Engineer: A valine flanked by arginines sits on a helix of our target, a MoaD/ThiS family protein from a Desulfurococcaceae archaeon.

The target sequence is: MVRVIYAGALRELAGVAEDVLRLPGGEVGLGELLRRLVVLRPGLALAERVSPMIWVFVNGRQVLPTDSVRVRDGDTVLLMPPLYEGG

The starting nanobody, numbered sequentially along its chain, is: QVQLQESGGGLVQAGGSLRLSCAASGRTDTVPAMGWYRQAPGKERELVATINSEGYTLYADSVRGRFTIARDNAKNTVYLQMNSLNPEDTAVYYCNALAEDKYTREITDYWGQGTQVTVSS

Here is the predicted structure of the unmutated complex.
Amino acid sequence: MVRVIYAGALRELAGVAEDVLRLPGGEVGLGELLRRLVVLRPGLALAERVSPMIWVFVNGRQVLPTDSVRVRDGDTVLLMPPLYEGG
Amino acid sequence: QVQLQESGGGLVQAGGSLRLSCAASGRTDTVPAMGWYRQAPGKERELVATINSEGYTLYADSVRGRFTIARDNAKNTVYLQMNSLNPEDTAVYYCNALAEDKYTREITDYWGQGTQVTVSS
């Protein structure tokens, strides 16, 4: 299973703290995973519209959100907004 | 626990239209998202369109403006209206459903068997 964690304001936008997904093929491209999450949690699309720089970590390592990154059973994916402090 | 049955595929001339449908059966009271993917020979399966139970839609750029996804929540059926078809749309189209277990909150993919769409020039 893949565990997806929403950090900071993304928890509020998603409406849940996490999602757990069972992948029949044992893996999925990160881009495809993110598209599924946006459809499941449409509030995440607002974050993408305001800031295209959502940070994505797979097992603690920051990655580019592309399908060349593979997410597998046992992985944890962390989504977090960029750390930004105005002023 | 969820079975998906696609229909509506076939052979059509370029510029033509087709309407695909996919009915979900089994334990269908917790299917927050449904959609269509396609796979051409020798290529990876790709997203075409998805829709959630509240009507939020997402389309691949290649089909935006030509394809329309719609969902009947009462019947747990998803439809894909495909207009202005071209030969590059030729593929096996697969229905997909994301089902949520009420107790564990786990999300599981379910896939149909696929329906062939062939667009001749």
């Amino acid at each position: 299973m893949v565990r997806v964690i929403y950090a900071g304001a993304l928890r509020e936008l998603a409406g849940v703290a996490e999602d757990v997904l069972r992948l029949p093929g044992g893996e999925v491209g990160l881009g495809e995973l993110l598209r599924r999450l946006v459809v499941l949690r449409p509030g995440l699309a607002l974050a993408e519209r305001v800031s295209p720089m959502i940070w994505v970590f797979v097992n603690g390592r920051q990655v580019l959100p592309t399908d060349s990154v593979r997410v597998r059973d046992g992985d944890t994916v962390l989504l977090m907004p960029p750390l930004y402090e105005g002023g | 626990q969820v079975q998906l049955q696609e229909s509506g595929g076939g052979l059509v001339q370029a510029g033509g239209s087709l309407r695909l449908s996919c009915a979900a059966s089994g334990r269908t009271d917790t299917v927050p998202a449904m959609g269509w993917y396609r796979q051409a020979p020798g290529k990876e399966r790709e997203l075409v369109a998805t829709i959630n139970s509240e009507g939020y839609t997402l389309y691949a750029d290649s089909v935006r403006g030509r394809f329309t996804i719609a969902r009947d929540n009462a019947k747990n059926t998803v439809y894909l209206q495909m207009n202005s078809l071209n030969p590059e749309d030729t593929a096996v189209y697969y229905c997909n459903a994301l089902a949520e277990d009420k107790y564990t909150r786990e999300i599981t993919d379910y896939w149909g068997q696929g329906t062939q769409v062939t667009v001749s020039s």

How do they meet?

Analyst: That valine, Val39, lies against the binder's CDR2, while CDR3 runs along the target strand carrying Val20 and Arg22. All structures and binding effects here are model predictions, so experiments could disagree.

Engineer: The first round is Asp109Glu, in CDR3. Better, worse or a tie?

Analyst: Better, by prediction, so it becomes the incumbent. Aspartate touches the target's Pro24 and forms a salt bridge with Arg36. Glutamate keeps both, adds packing against Leu23 and Arg36, and gains a backbone hydrogen bond with Arg22. Its extra methylene may let the loop settle while the charges stay paired. Elsewhere, binder Arg105 no longer sits near the like-charged target Arg41, and binder Leu98 loses touch with target Leu40.

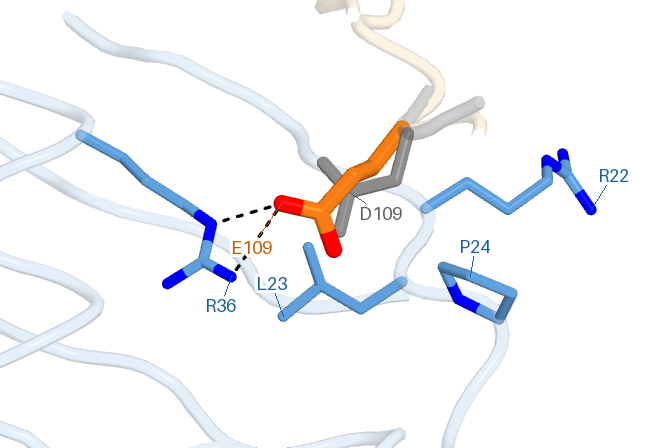
Asp109Glu, with the old side chain gray, the new one orange, and target Arg22, Leu23, Pro24 and Arg36 blue. In every panel, a dashed line is a polar contact in that particular model; a bond that most other predictions lack is treated as absent in the text.

Engineer: Does Thr108Ile, next door, bind more tightly than the incumbent?

Analyst: No, about as tightly in the model, so threonine stays. Both branched side chains rest against the target's Arg22, and the greasier one finds no new partner.

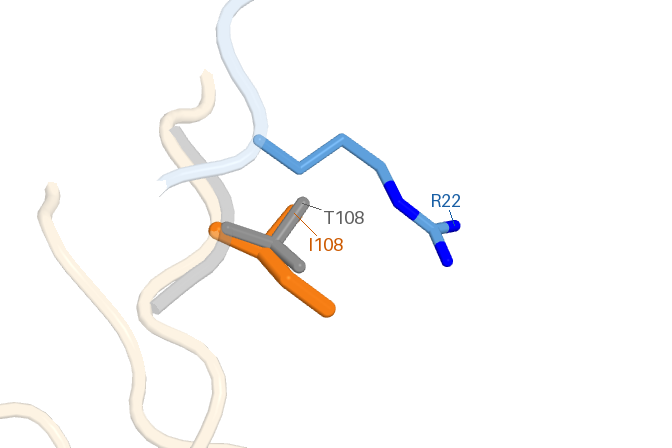
Thr108Ile beside target Arg22.

Engineer: How does Thr30Ile, in CDR1, change binding?

Analyst: It leaves predicted binding about as it is. Neither residue makes lasting contact with the target. Binder Leu98 regains target Leu40, to no evident benefit, and the incumbent stands.

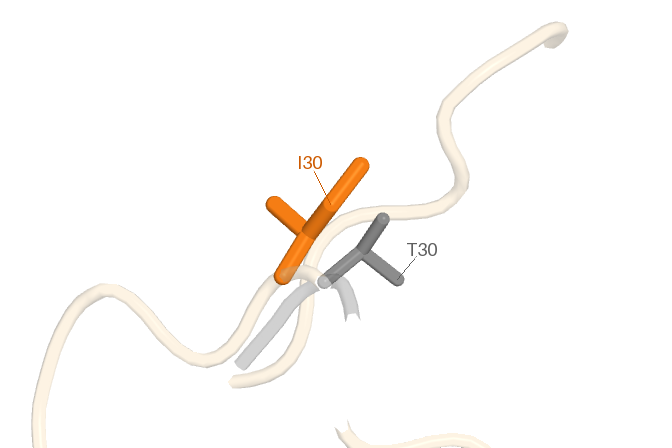
Thr30Ile, with no target residue close enough to draw.

Engineer: How would you tag Leu58Phe, in CDR2?

Analyst: Far worse, as computed. Leucine lies against Arg35 and Val39 on the target helix, whereas phenylalanine reaches only Arg35. The rigid ring probably cannot fit against the valine.

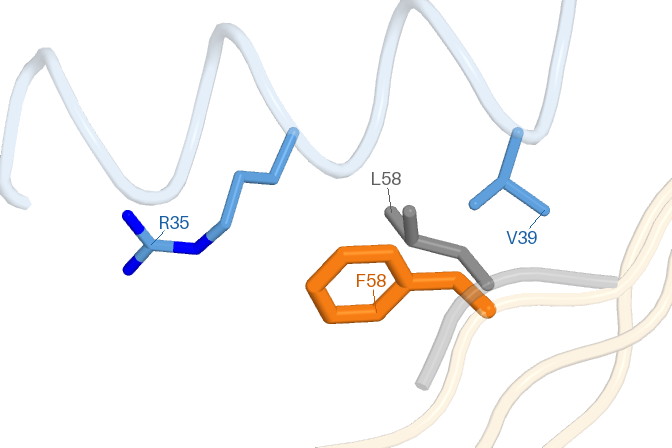
Leu58Phe with target Arg35 and Val39.

Engineer: Is binding tighter with Tyr56Phe, also in CDR2?

Analyst: No, it is predicted to be about equal, and tyrosine stays. Either ring covers the target's Val38, Val39 and Pro42, with phenylalanine also reaching Ala45. The hydroxyl appears dispensable on this nonpolar patch.

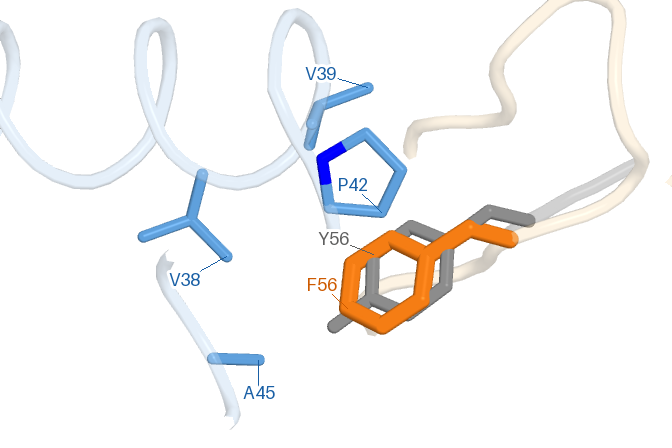
Tyr56Phe with target Val38, Val39, Pro42 and Ala45.

Engineer: What does Thr50Lys do, in the same loop?

Analyst: It sharply erodes predicted binding. Threonine sits against the target's Val39, but with lysine the model finds no reliable binding arrangement. A long, positive side chain plausibly suits neither that valine nor the target's nearby Arg36.

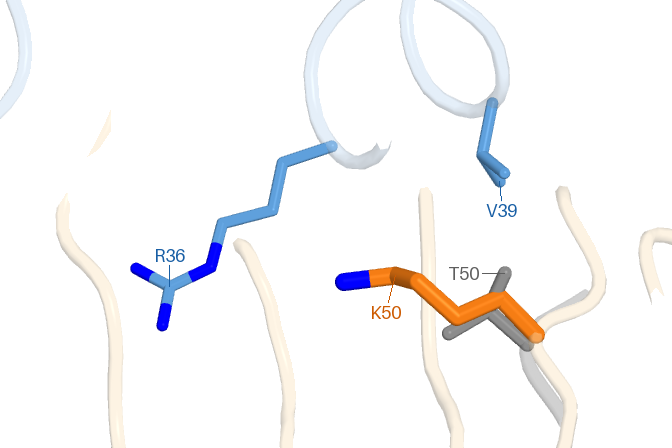
Thr50Lys with target Arg36 and Val39.

Engineer: Where does Glu106Leu, in CDR3, land?

Analyst: In a predicted tie, so it is not kept. Glutamate touches the target's Met1 and Val20 and forms a salt bridge with Arg22. Leucine gives up the bridge but contacts all three, plus Leu21. The added nonpolar contact may offset the lost charge pair.

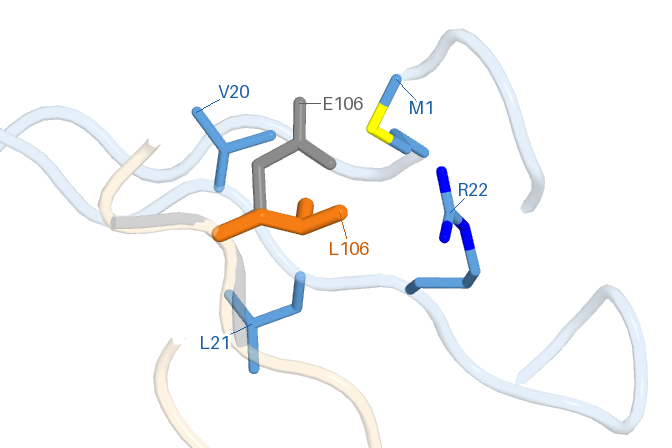
Glu106Leu with target Met1, Val20, Leu21 and Arg22.

Engineer: Does Leu98Pro, early in CDR3, tighten binding?

Analyst: No, the expected binding is far weaker. Leucine only grazes the target's Arg36 in the incumbent, yet the proline variant cannot be placed with confidence. So small a contact hardly explains that. Proline restricts the backbone and lacks an amide hydrogen, so it may distort the loop's base.

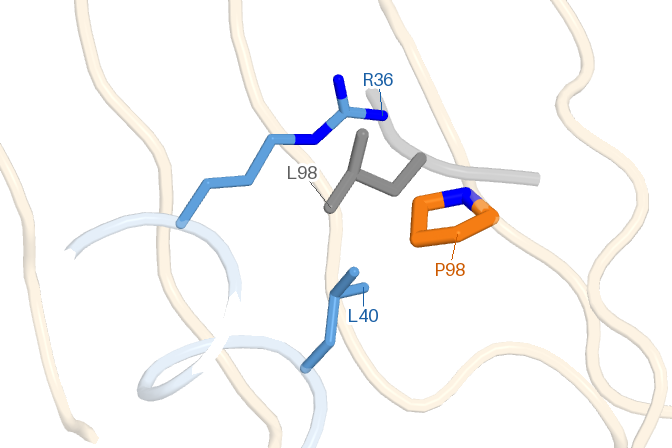
Leu98Pro with target Arg36 and Leu40.

Engineer: What is the effect of Tyr56Gln?

Analyst: It badly undermines computed binding. The ring's contacts with target Val38, Val39 and Pro42 give way to an uncertain docking. A flexible, polar amide is probably a poor cover for those hydrocarbon side chains.

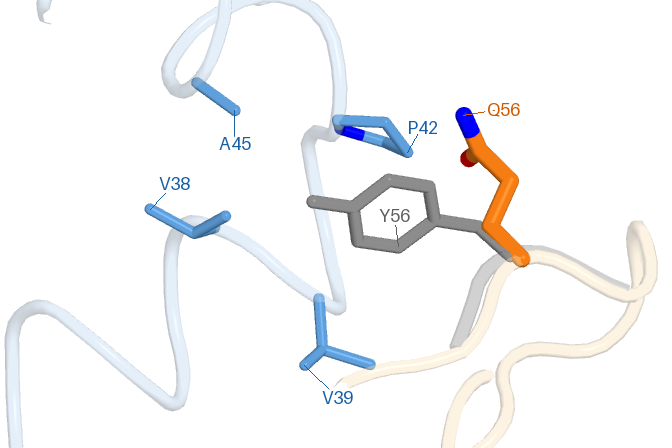
Tyr56Gln, laid onto the earlier design's pose, with target Val38, Val39, Pro42 and Ala45.

Engineer: Your verdict on Leu58Val?

Analyst: Worse, says the prediction. Valine keeps the target's Val39 but falls short of Arg35, and binder Leu98 regaining target Leu40 does not compensate. With phenylalanine also losing, leucine's size and shape seem the best match of the three.

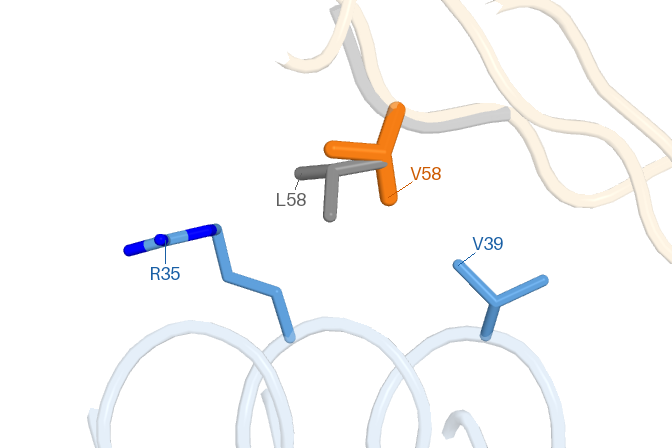
Leu58Val with target Arg35 and Val39.

Engineer: Does Ile107Thr, in CDR3, hold the target more tightly?

Analyst: No, less tightly in the model. Both residues make backbone hydrogen bonds with the target's Val20 and Arg22, but threonine loses isoleucine's packing against Leu21 and Leu40. That suggests the nonpolar side chain contributes beyond the backbone pairing.

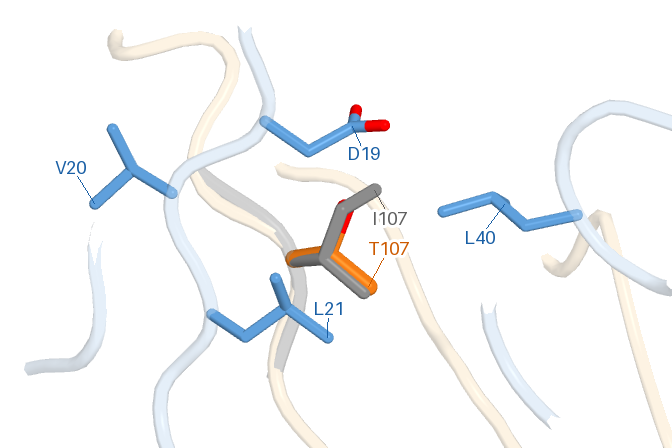
Ile107Thr with target Asp19, Val20, Leu21 and Leu40.

Engineer: How does Tyr56Val affect binding?

Analyst: It greatly weakens predicted binding. No dependable pose emerges once the ring leaves the target's Val38, Val39 and Pro42. Valine is nonpolar too, so the patch seems to need a ring's breadth as well.

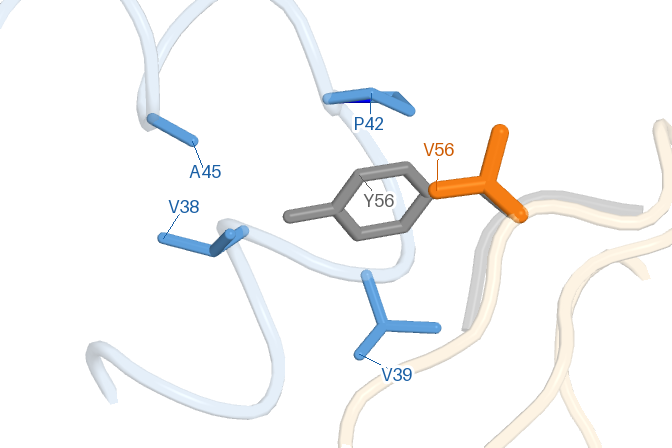
Tyr56Val, laid onto the earlier design's pose, with target Val38, Val39, Pro42 and Ala45.

Engineer: And Tyr56Asp: better, worse or level?

Analyst: Far worse, by prediction, with no trustworthy placement on the target. Aspartate is short and charged, so it would probably pay to shed water while covering little of the patch that tyrosine spans.

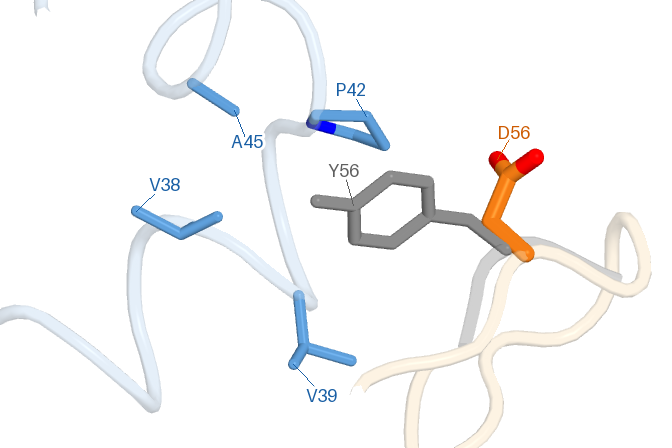
Tyr56Asp, laid onto the earlier design's pose, with target Val38, Val39, Pro42 and Ala45.

Engineer: Does Glu106Ile bind more tightly than the incumbent?

Analyst: Yes, it is predicted to, and it joins Glu109 in the new incumbent. Isoleucine trades the salt bridge with target Arg22 for packing against it, and keeps Met1 and Val20. Binder Leu98 regains target Leu40, while binder Ile107 loses target Leu21. The contacts do not explain why isoleucine wins where leucine ties, though its beta branching may favor an extended backbone beside the target strand.

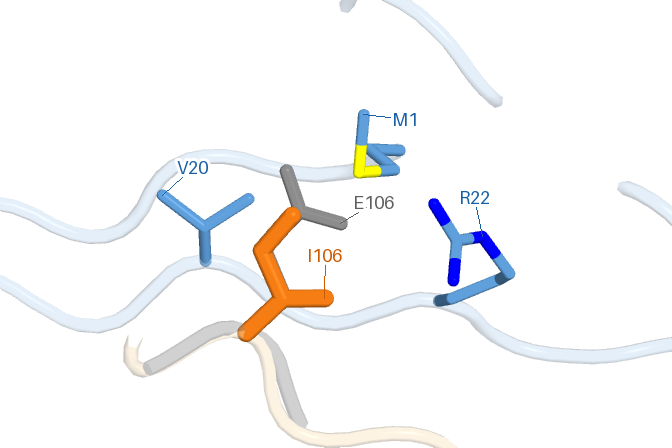
Glu106Ile with target Met1, Val20 and Arg22.

Engineer: What does Tyr56Asp do on this new incumbent?

Analyst: It again cuts predicted binding steeply. Of tyrosine's three target partners, aspartate just brushes Pro42. The binder's framework Tyr37 gains hydrogen bonds to target Glu32 and Arg36 and packs against Glu32, while binder Leu98 loses target Leu40. Those polar gains apparently cannot replace the ring.

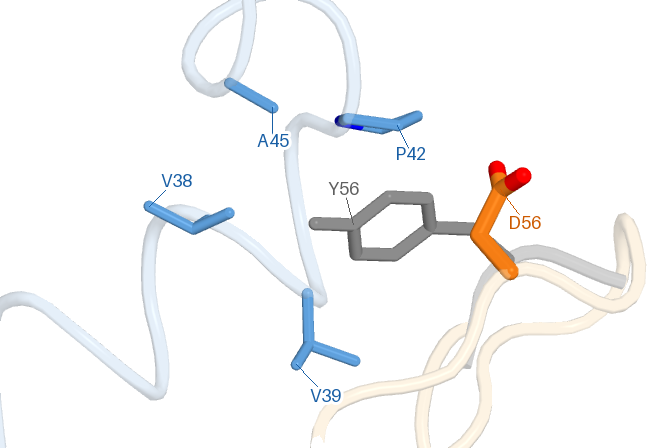
Tyr56Asp with target Val38, Val39, Pro42 and Ala45.

Engineer: How do you rate Tyr103Arg, in CDR3?

Analyst: A computed tie, leaving the incumbent in place. Neither side chain engages the target consistently, which probably explains why the added charge matters so little.

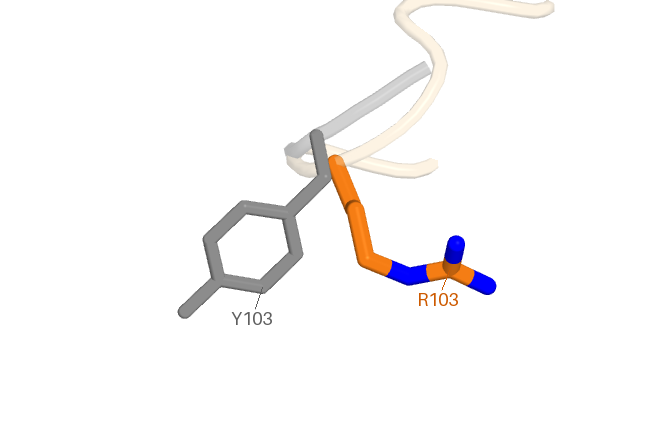
Tyr103Arg, with no target residue close enough to draw.

Engineer: Is the grip tighter with Pro32Tyr, in CDR1?

Analyst: No, it is modelled as far looser. Both residues touch the target's Leu40, but binder Asn52 loses its packing against target Val39. The loss comes despite a new salt bridge from binder Glu100 to target Arg41 and renewed contact between binder Ile107 and target Leu21. The bulky ring may push CDR2 out of position.

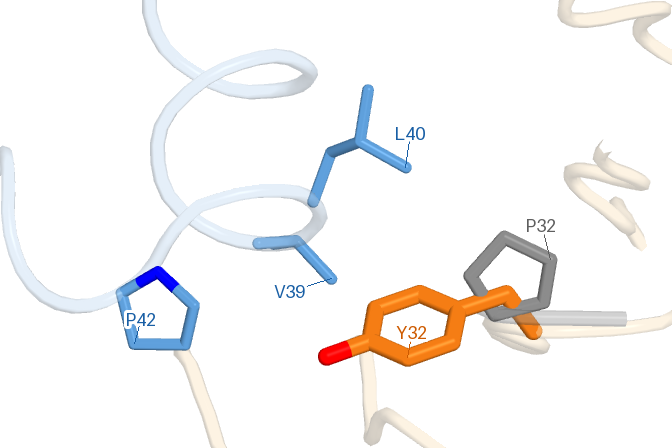
Pro32Tyr with target Val39, Leu40 and Pro42.

Engineer: Which design comes out best overall?

Analyst: The one carrying Asp109Glu and Glu106Ile. Its predicted binding is far better than the starting design's, and the model is confident of the interface.

Its sequence is: QVQLQESGGGLVQAGGSLRLSCAASGRTDTVPAMGWYRQAPGKERELVATINSEGYTLYADSVRGRFTIARDNAKNTVYLQMNSLNPEDTAVYYCNALAEDKYTRIITEYWGQGTQVTVSS

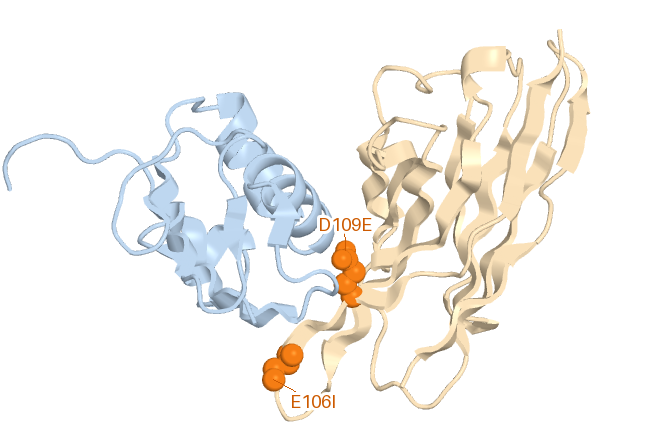
The whole final complex, with the target pale blue, the binder pale orange, and the side chains that differ from the start as orange spheres.

Engineer: So what does this target want from a binder?

Analyst: The predictions favor a close nonpolar fit around the target's Val39 and Leu40. That means an aromatic ring at binder position 56, leucine at 58, and the compact Thr50 and Pro32. Binder Asn52 hydrogen bonds to Val39's backbone and Leu98 touches Arg36 and Leu40, though no mutation tests Asn52.

Along the target strand, they favor isoleucine at binder positions 106 and 107, with 107 pairing its backbone to Val20 and Arg22. Glutamate at binder 109 extends that pairing and meets the target's Arg36 with a negative charge. Binder positions 30, 103 and 108 tolerate the mutations tried without gaining from them.

The predictions argue against small or polar replacements for the binder's ring at 56, phenylalanine or valine at 58, lysine at 50, tyrosine at 32, proline at 98 and threonine at 107.